The surface this binder covers is largely hydrophobic: a helical stretch rich in leucine and methionine, the strands beside it, and a rim of polar loops. It belongs to a Chloroflexota protein containing an Activator of Hsp90 ATPase homologue 1/2-like C-terminal domain.

The target reads: MPSIHINAPTEQVFEAMCDLTRHAKWAAHDISIEASQEGPPAVGSTYASSHQGKTPDQLTVTEMRPNERFSFRSVMANKWELDFTMTVSQQVEGTLVTRGGKVTKIPLLMAPMKLLVAMASGGPEKKFLNNMKAELEAPAG

The starting minibinder, 65 residues in four helices, reads: EDAEELLEELDEEGMAEIQEIQKKVIEIRKTYPDEEEAEEAIAELMRRHPGASAKIQALAELLFH

Backbone model:
Amino acid sequence: MPSIHINAPTEQVFEAMCDLTRHAKWAAHDISIEASQEGPPAVGSTYASSHQGKTPDQLTVTEMRPNERFSFRSVMANKWELDFTMTVSQQVEGTLVTRGGKVTKIPLLMAPMKLLVAMASGGPEKKFLNNMKAELEAPAG
Amino acid sequence: EDAEELLEELDEEGMAEIQEIQKKVIEIRKTYPDEEEAEEAIAELMRRHPGASAKIQALAELLFH
């Protein structure tokens, strides 16, 4: 499971992490994420994630343990489903963050691809964490 | 959406190649219980399939953001 150290307080890191609209800044490509409801994020909160105006993926928050764990499910127009879990843990200085995705549903004809994309997931997961670190450690500006 | 475009580029031969790669990865993991040796063998396999490898990586980037 990919991990990174972020030199920021755990509560600050978790507050950023549980706001799926901010994940758009950390993603490997140009996407937008918009909340489908008002109010603070909670289990059951939904978001639409889209690339260049194409059919959006639907994101649902599935678990939220303050200052510990945040999980969500992505349901894509092409019938792929993924579950993502992120964790934070306090270190002597800063915060250790982990991120892991798992393919939970795949189109039947694409079944052979499941193992192969899982093997290739480390790169995108590390890119996400590096971008998150860069934003959260940036000088106030 | 970009994943839909990648999937549309896969024809019968492309899917057969993906299935062959999957089978070879499974066999490599059975042959090399040491993770580092298995990873090297998989990397060599993927170098022999550069088009398929690029598609797998692009799809992983779309799925795992």

However plausible they look, all structures and binding effects here are computed, not measured. Each mutant is built on and compared with the incumbent, the best design so far.

Glutamate 4 to serine, leucine 7 to valine and alanine 60 to glutamine give a large predicted loss. The original residues touch target Asn78, Met110 and the Val117/Ala120 pair, respectively. Glutamine may crowd that pair, but the mutant cannot be placed reliably, so blame is uncertain.

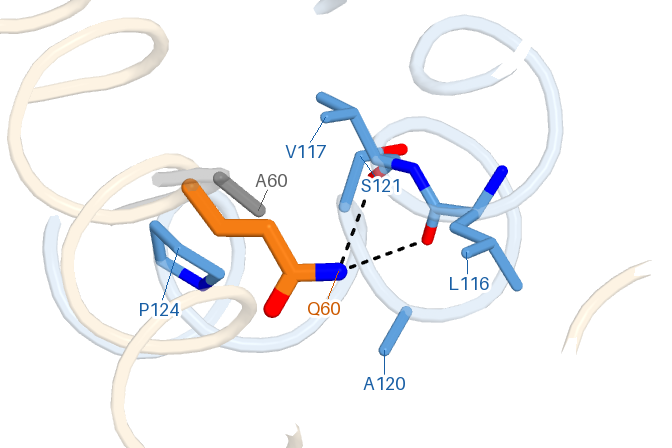
Alanine 60 to glutamine, old side chain gray and new orange, with target Val117 and Ala120 in blue. Each close-up shows one of several predicted models, with close polar atoms joined by dashes; the text follows the consensus of the predictions, so the two can differ.

With aspartate 2 to asparagine and alanine 60 to histidine, the design ranks far lower. Again no trustworthy pose emerges. Asparagine lacks the charge that pairs binder Asp2 with target Lys54, and histidine is probably too bulky for alanine's place.

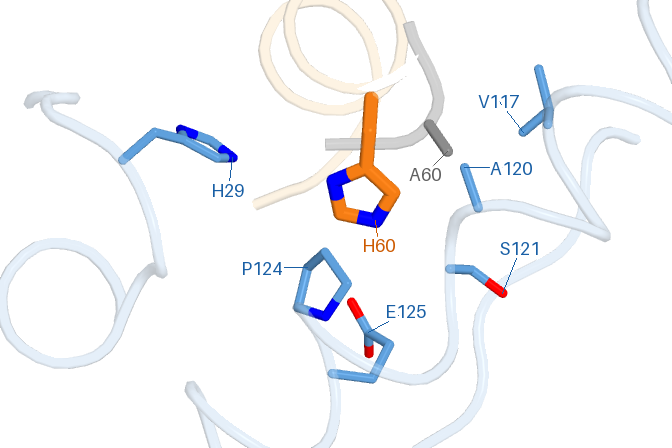
Alanine 60 to histidine, with target Val117, Ala120 and Ser121.

Phenylalanine 64 to aspartate plus histidine 65 to leucine scores far below the incumbent. Binder Phe64 fills a pocket lined by target Leu82, Gly101, Val103 and Val117. Aspartate pairs with target Arg99 and leucine finds new packing, but these apparently cannot replace the buried ring.

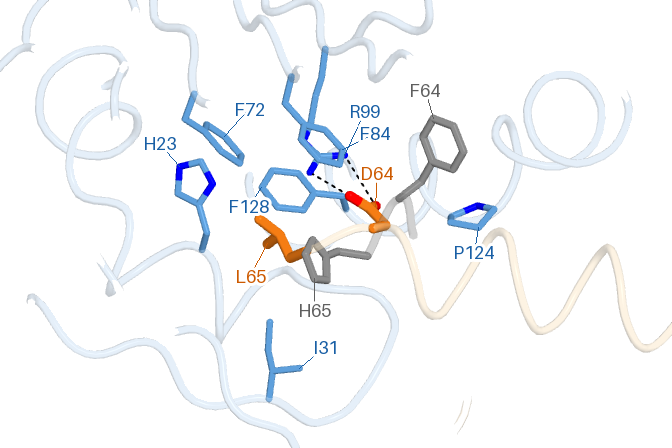
Phenylalanine 64 to aspartate and histidine 65 to leucine, with target Ile31, Phe72 and Arg99.

Glutamate 1 to serine and methionine 46 to phenylalanine leave the ranking about level. The binder's first residue hardly engages either way, and the new ring reaches target Leu116 without evident benefit. Neither edit is kept.

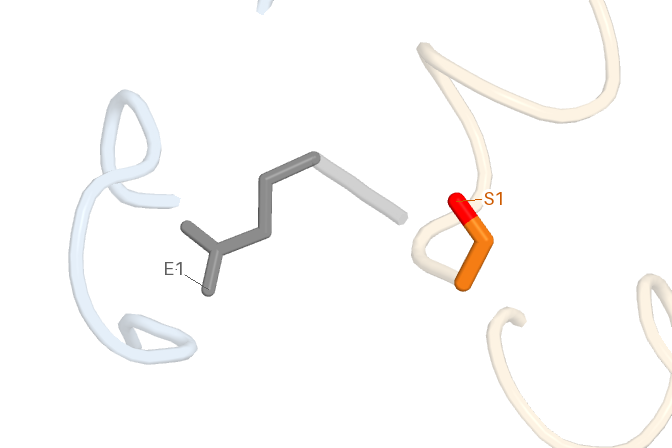
Glutamate 1 to serine, with the old binder laid onto the new pose.

Alanine 3 to valine, glutamine 22 to arginine and histidine 65 to serine bring a predicted gain, making a new incumbent. Valine settles against target Asn78, arginine adds target Leu116 to its Pro112 contact, and serine trades a backbone hydrogen bond for packing against target Ala27 and Ala28. Any of them could be responsible.

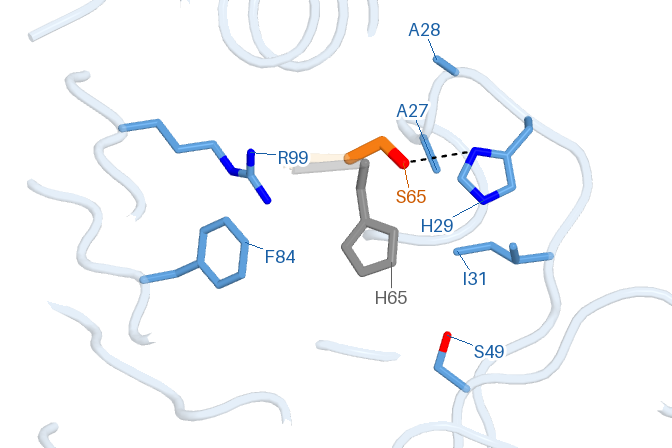
Histidine 65 to serine, with target Ala27, Ala28 and His29.

The mutant carrying leucine 10 to phenylalanine and phenylalanine 64 to asparagine ranks lower. Binder Phe10 gains a hold on target Met113, while asparagine hydrogen-bonds to target Arg99 and Glu125 but vacates the hydrophobic pocket. Polar contacts again seem a poor exchange for burial.

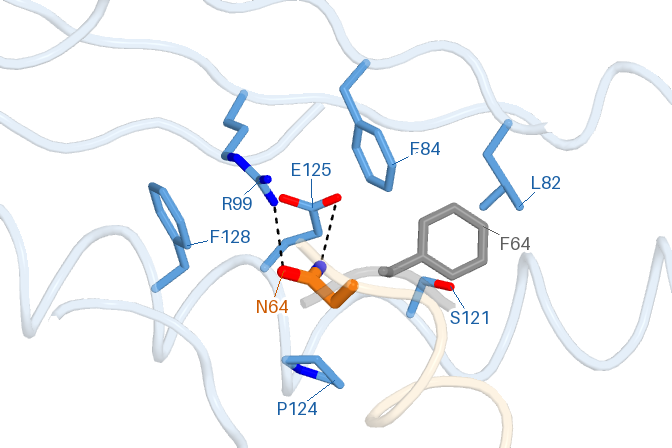
Phenylalanine 64 to asparagine, with target Leu82, Arg99 and Glu125.

Changing glutamate 5 to tryptophan and isoleucine 42 to methionine yields a predicted loss. Tryptophan only grazes the rim. Methionine extends from target Met119 to Leu115 and Leu116, but binder Met15 and Ile18 leave target Pro112, suggesting that helix 2 shifts.

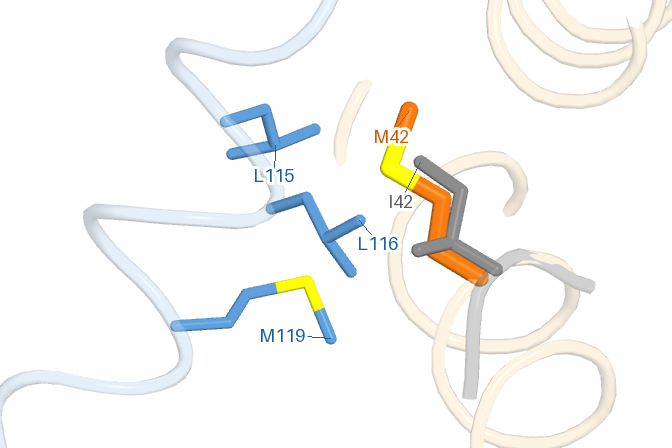
Isoleucine 42 to methionine, old binder overlaid on the new pose, with target Leu115, Leu116 and Met119.

Glutamate 1 to proline with glutamate 4 to aspartate scores above the incumbent and replaces it. The new residues merely brush target His51 and Asn78, so the contacts do not explain the gain.

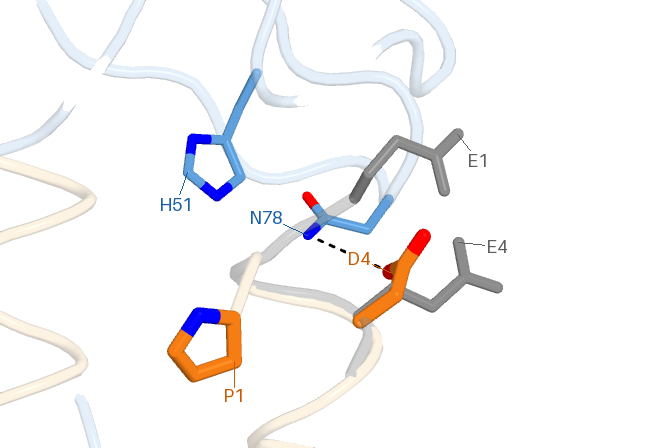
Glutamate 1 to proline and glutamate 4 to aspartate, old binder overlaid on the new pose, with target His51 and Asn78.

Serine 53 to isoleucine and glutamate 61 to serine make little difference and are dropped. Binder position 53 stays off the interface. Binder Glu61's salt bridge to target Lys127 disappears, so it may be dispensable, though new packing elsewhere could compensate.

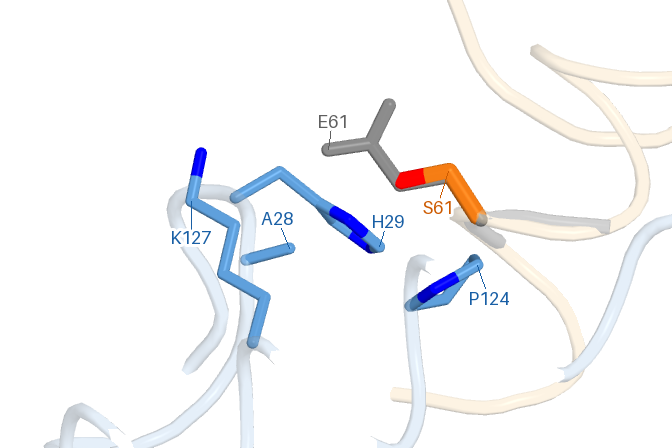
Glutamate 61 to serine, with target Pro124 and Lys127.

After isoleucine 18 to leucine and arginine 22 to glutamate, the design ranks lower. Leucine keeps target Met113 but exchanges Pro112 for Leu116, while glutamate stays on target Pro112. Either the altered shape or the reversed charge could be the cost.

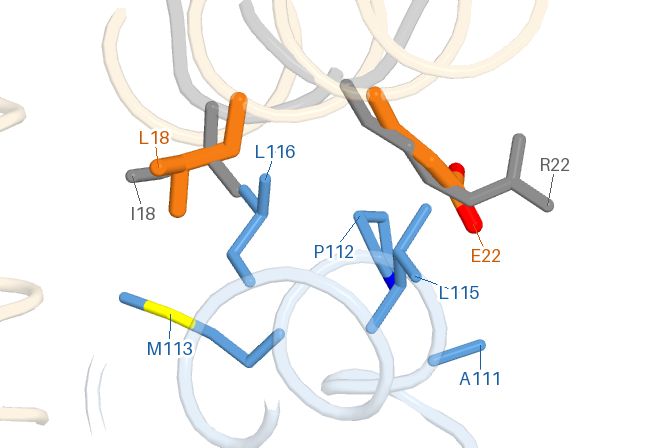
Isoleucine 18 to leucine and arginine 22 to glutamate, with target Pro112, Met113 and Leu116.

Aspartate 2 to serine, glutamate 5 to leucine and isoleucine 56 to glutamine produce a large predicted loss. Both acidic contacts with target Lys54 vanish. Glutamine still lies against target Leu116 and hydrogen-bonds to its backbone, but burying an amide on this greasy surface is probably expensive.

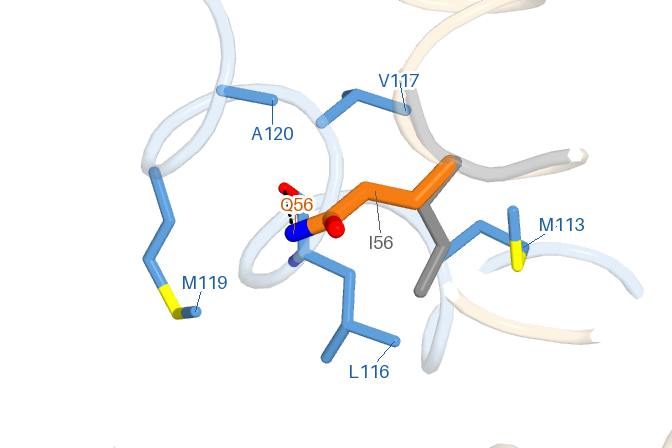
Isoleucine 56 to glutamine, with target Leu116 and Ala120.

Isoleucine 21 to valine plus serine 65 to proline scores below the incumbent. Valine retains target Leu116. Proline leaves target Ala27 and Ala28 for Ile31 and takes over binder Phe64's backbone hydrogen bond to target Arg99. This rearrangement, or helix 2's thinner packing on target Pro112, may be the cause.

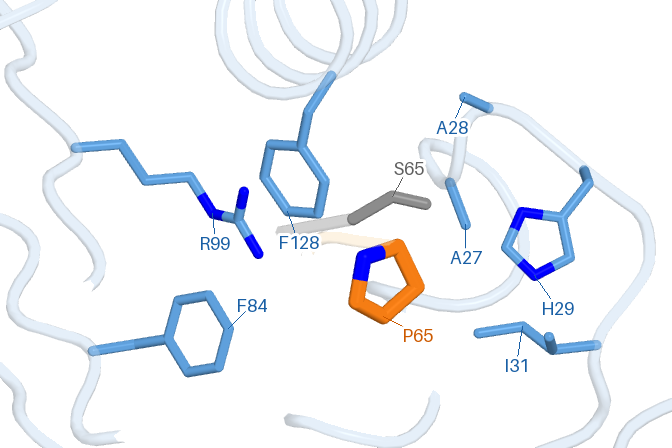
Serine 65 to proline, with target Ala28, Ile31 and Arg99.

Pairing arginine 22 to leucine with isoleucine 56 to glutamine ranks far lower. Leucine spreads over target Pro112, Leu115 and Leu116, although binder Ile21 and Ile26 lose contacts, and glutamine repeats its backbone hydrogen bond. Two large losses now share binder Gln56, making it the likely culprit, though it is never tested alone.

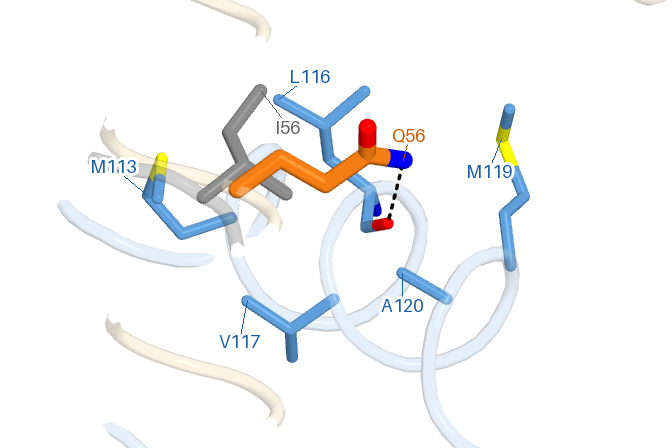
Isoleucine 56 to glutamine, with target Met113, Leu116 and Ala120.

For isoleucine 42 to tyrosine and alanine 60 to leucine, the predicted loss is large. Both touch more of the target helix around Ala120, yet binder Ile56 loses target Leu116, and binder Leu59 loses target Met113 and Val117. Bulk at binder position 60 plausibly props helix 4 away, consistent with the glutamine and histidine mutants.

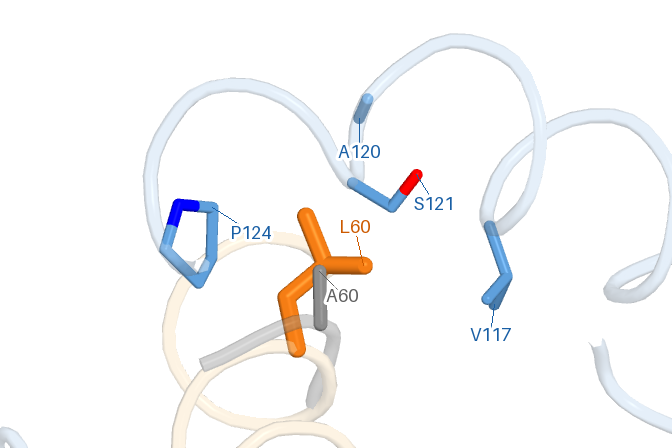
Alanine 60 to leucine, with target Val117 and Ala120.

With leucine 10 to isoleucine and arginine 22 to alanine, the mutant ranks higher and becomes the incumbent. Isoleucine scarcely reaches target Met113, but alanine meets both target Pro112 and Leu116, where arginine met only the proline. Binder Val3, Leu7 and Val25 pick up target Met76, Trp80 and Leu115, respectively, while some other contacts lapse. The smaller side chain may let the binder reseat.

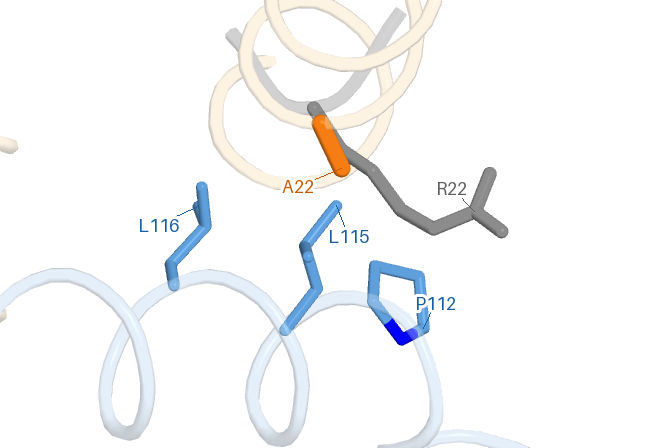
Arginine 22 to alanine, with target Pro112, Leu115 and Leu116.

Threonine 31 to glutamine and glutamate 39 to aspartate are essentially neutral, and the incumbent stays. Neither position holds a lasting target contact before or after.

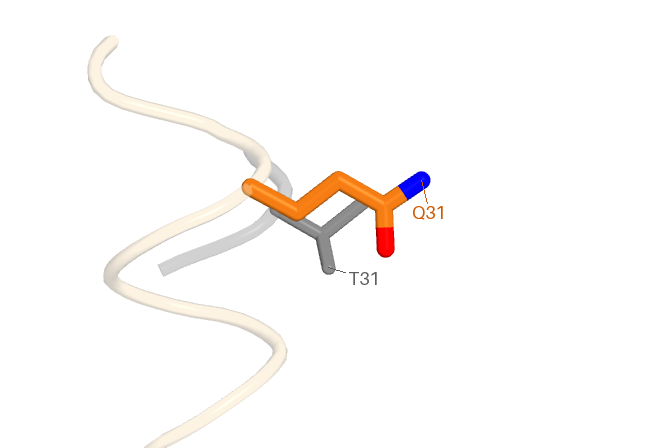
Threonine 31 to glutamine, with no target residue near enough to draw.

Aspartate 2 to glutamate together with arginine 29 to alanine scores below the incumbent. The longer acid touches target His51 and Lys54 but loses the salt bridge, and alanine gives up glancing contacts with target Leu115 and Met119. Either could matter.

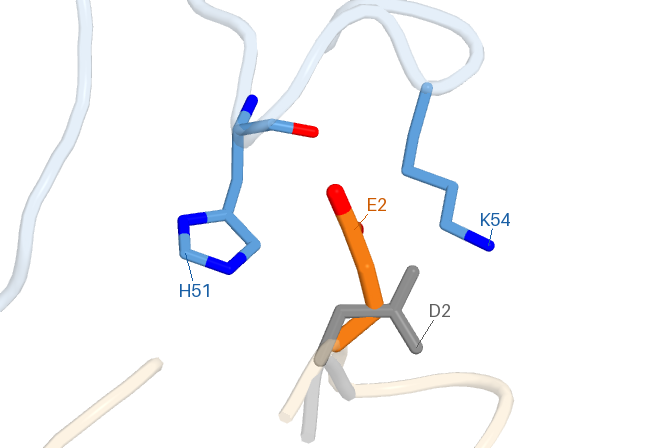
Aspartate 2 to glutamate, with target His51 and Lys54.

Aspartate 2 to asparagine and isoleucine 26 to leucine roughly tie with the incumbent and are not adopted. Leucine preserves the contact with target Leu115. Asparagine forfeits the salt bridge to target Lys54, so losing that bridge alone seems unlikely to explain the earlier losses.

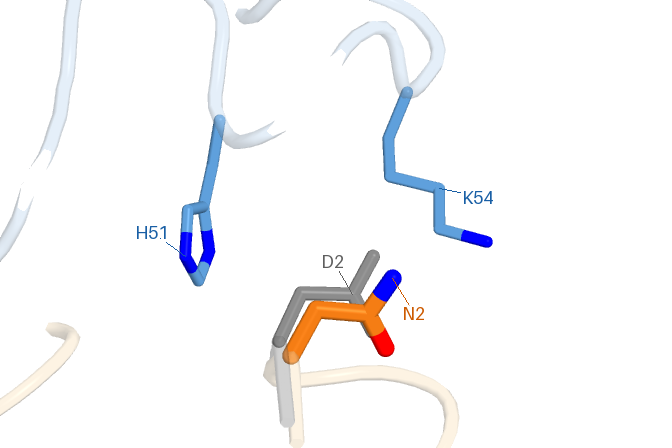
Aspartate 2 to asparagine, with target His51 and Lys54.

The best design overall thus carries Pro1, Val3, Asp4, Ile10, Ala22 and Ser65. It ranks far higher than the start, with a confidently predicted interface.

Its sequence is: PDVDELLEEIDEEGMAEIQEIAKKVIEIRKTYPDEEEAEEAIAELMRRHPGASAKIQALAELLFS

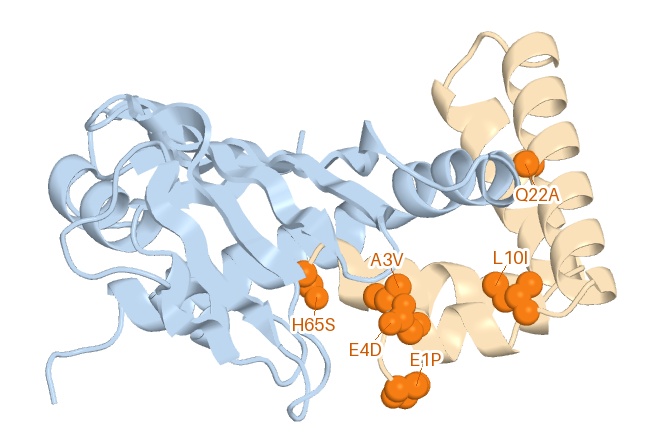
The final complex, target pale blue and binder pale orange, with side chains that differ from the start as orange spheres.

Since edits always come in groups, preferences at single positions are inferences. The predictions favor a hydrophobic helix 4 as the binder's anchor: Phe64 in the pocket by target Leu82 and Phe84, Ile56 on target Leu116, and a small Ala60 against target Ala120. Binder Leu59 and Leu63, never edited, complete that face. On helix 2 they favor Met15, Ile18, Ile21, a compact Ala22 and Val25 along the target ridge from Pro112 to Met119. At the edges, binder Ser65 suits the loop around target Ala28, and binder Asp2 and Glu5 pair with target Lys54, though individual salt bridges appear secondary. What the predictions disfavor is polarity at binder positions 56 and 64, bulk at 60 and possibly proline at 65, even when the replacement makes new contacts of its own.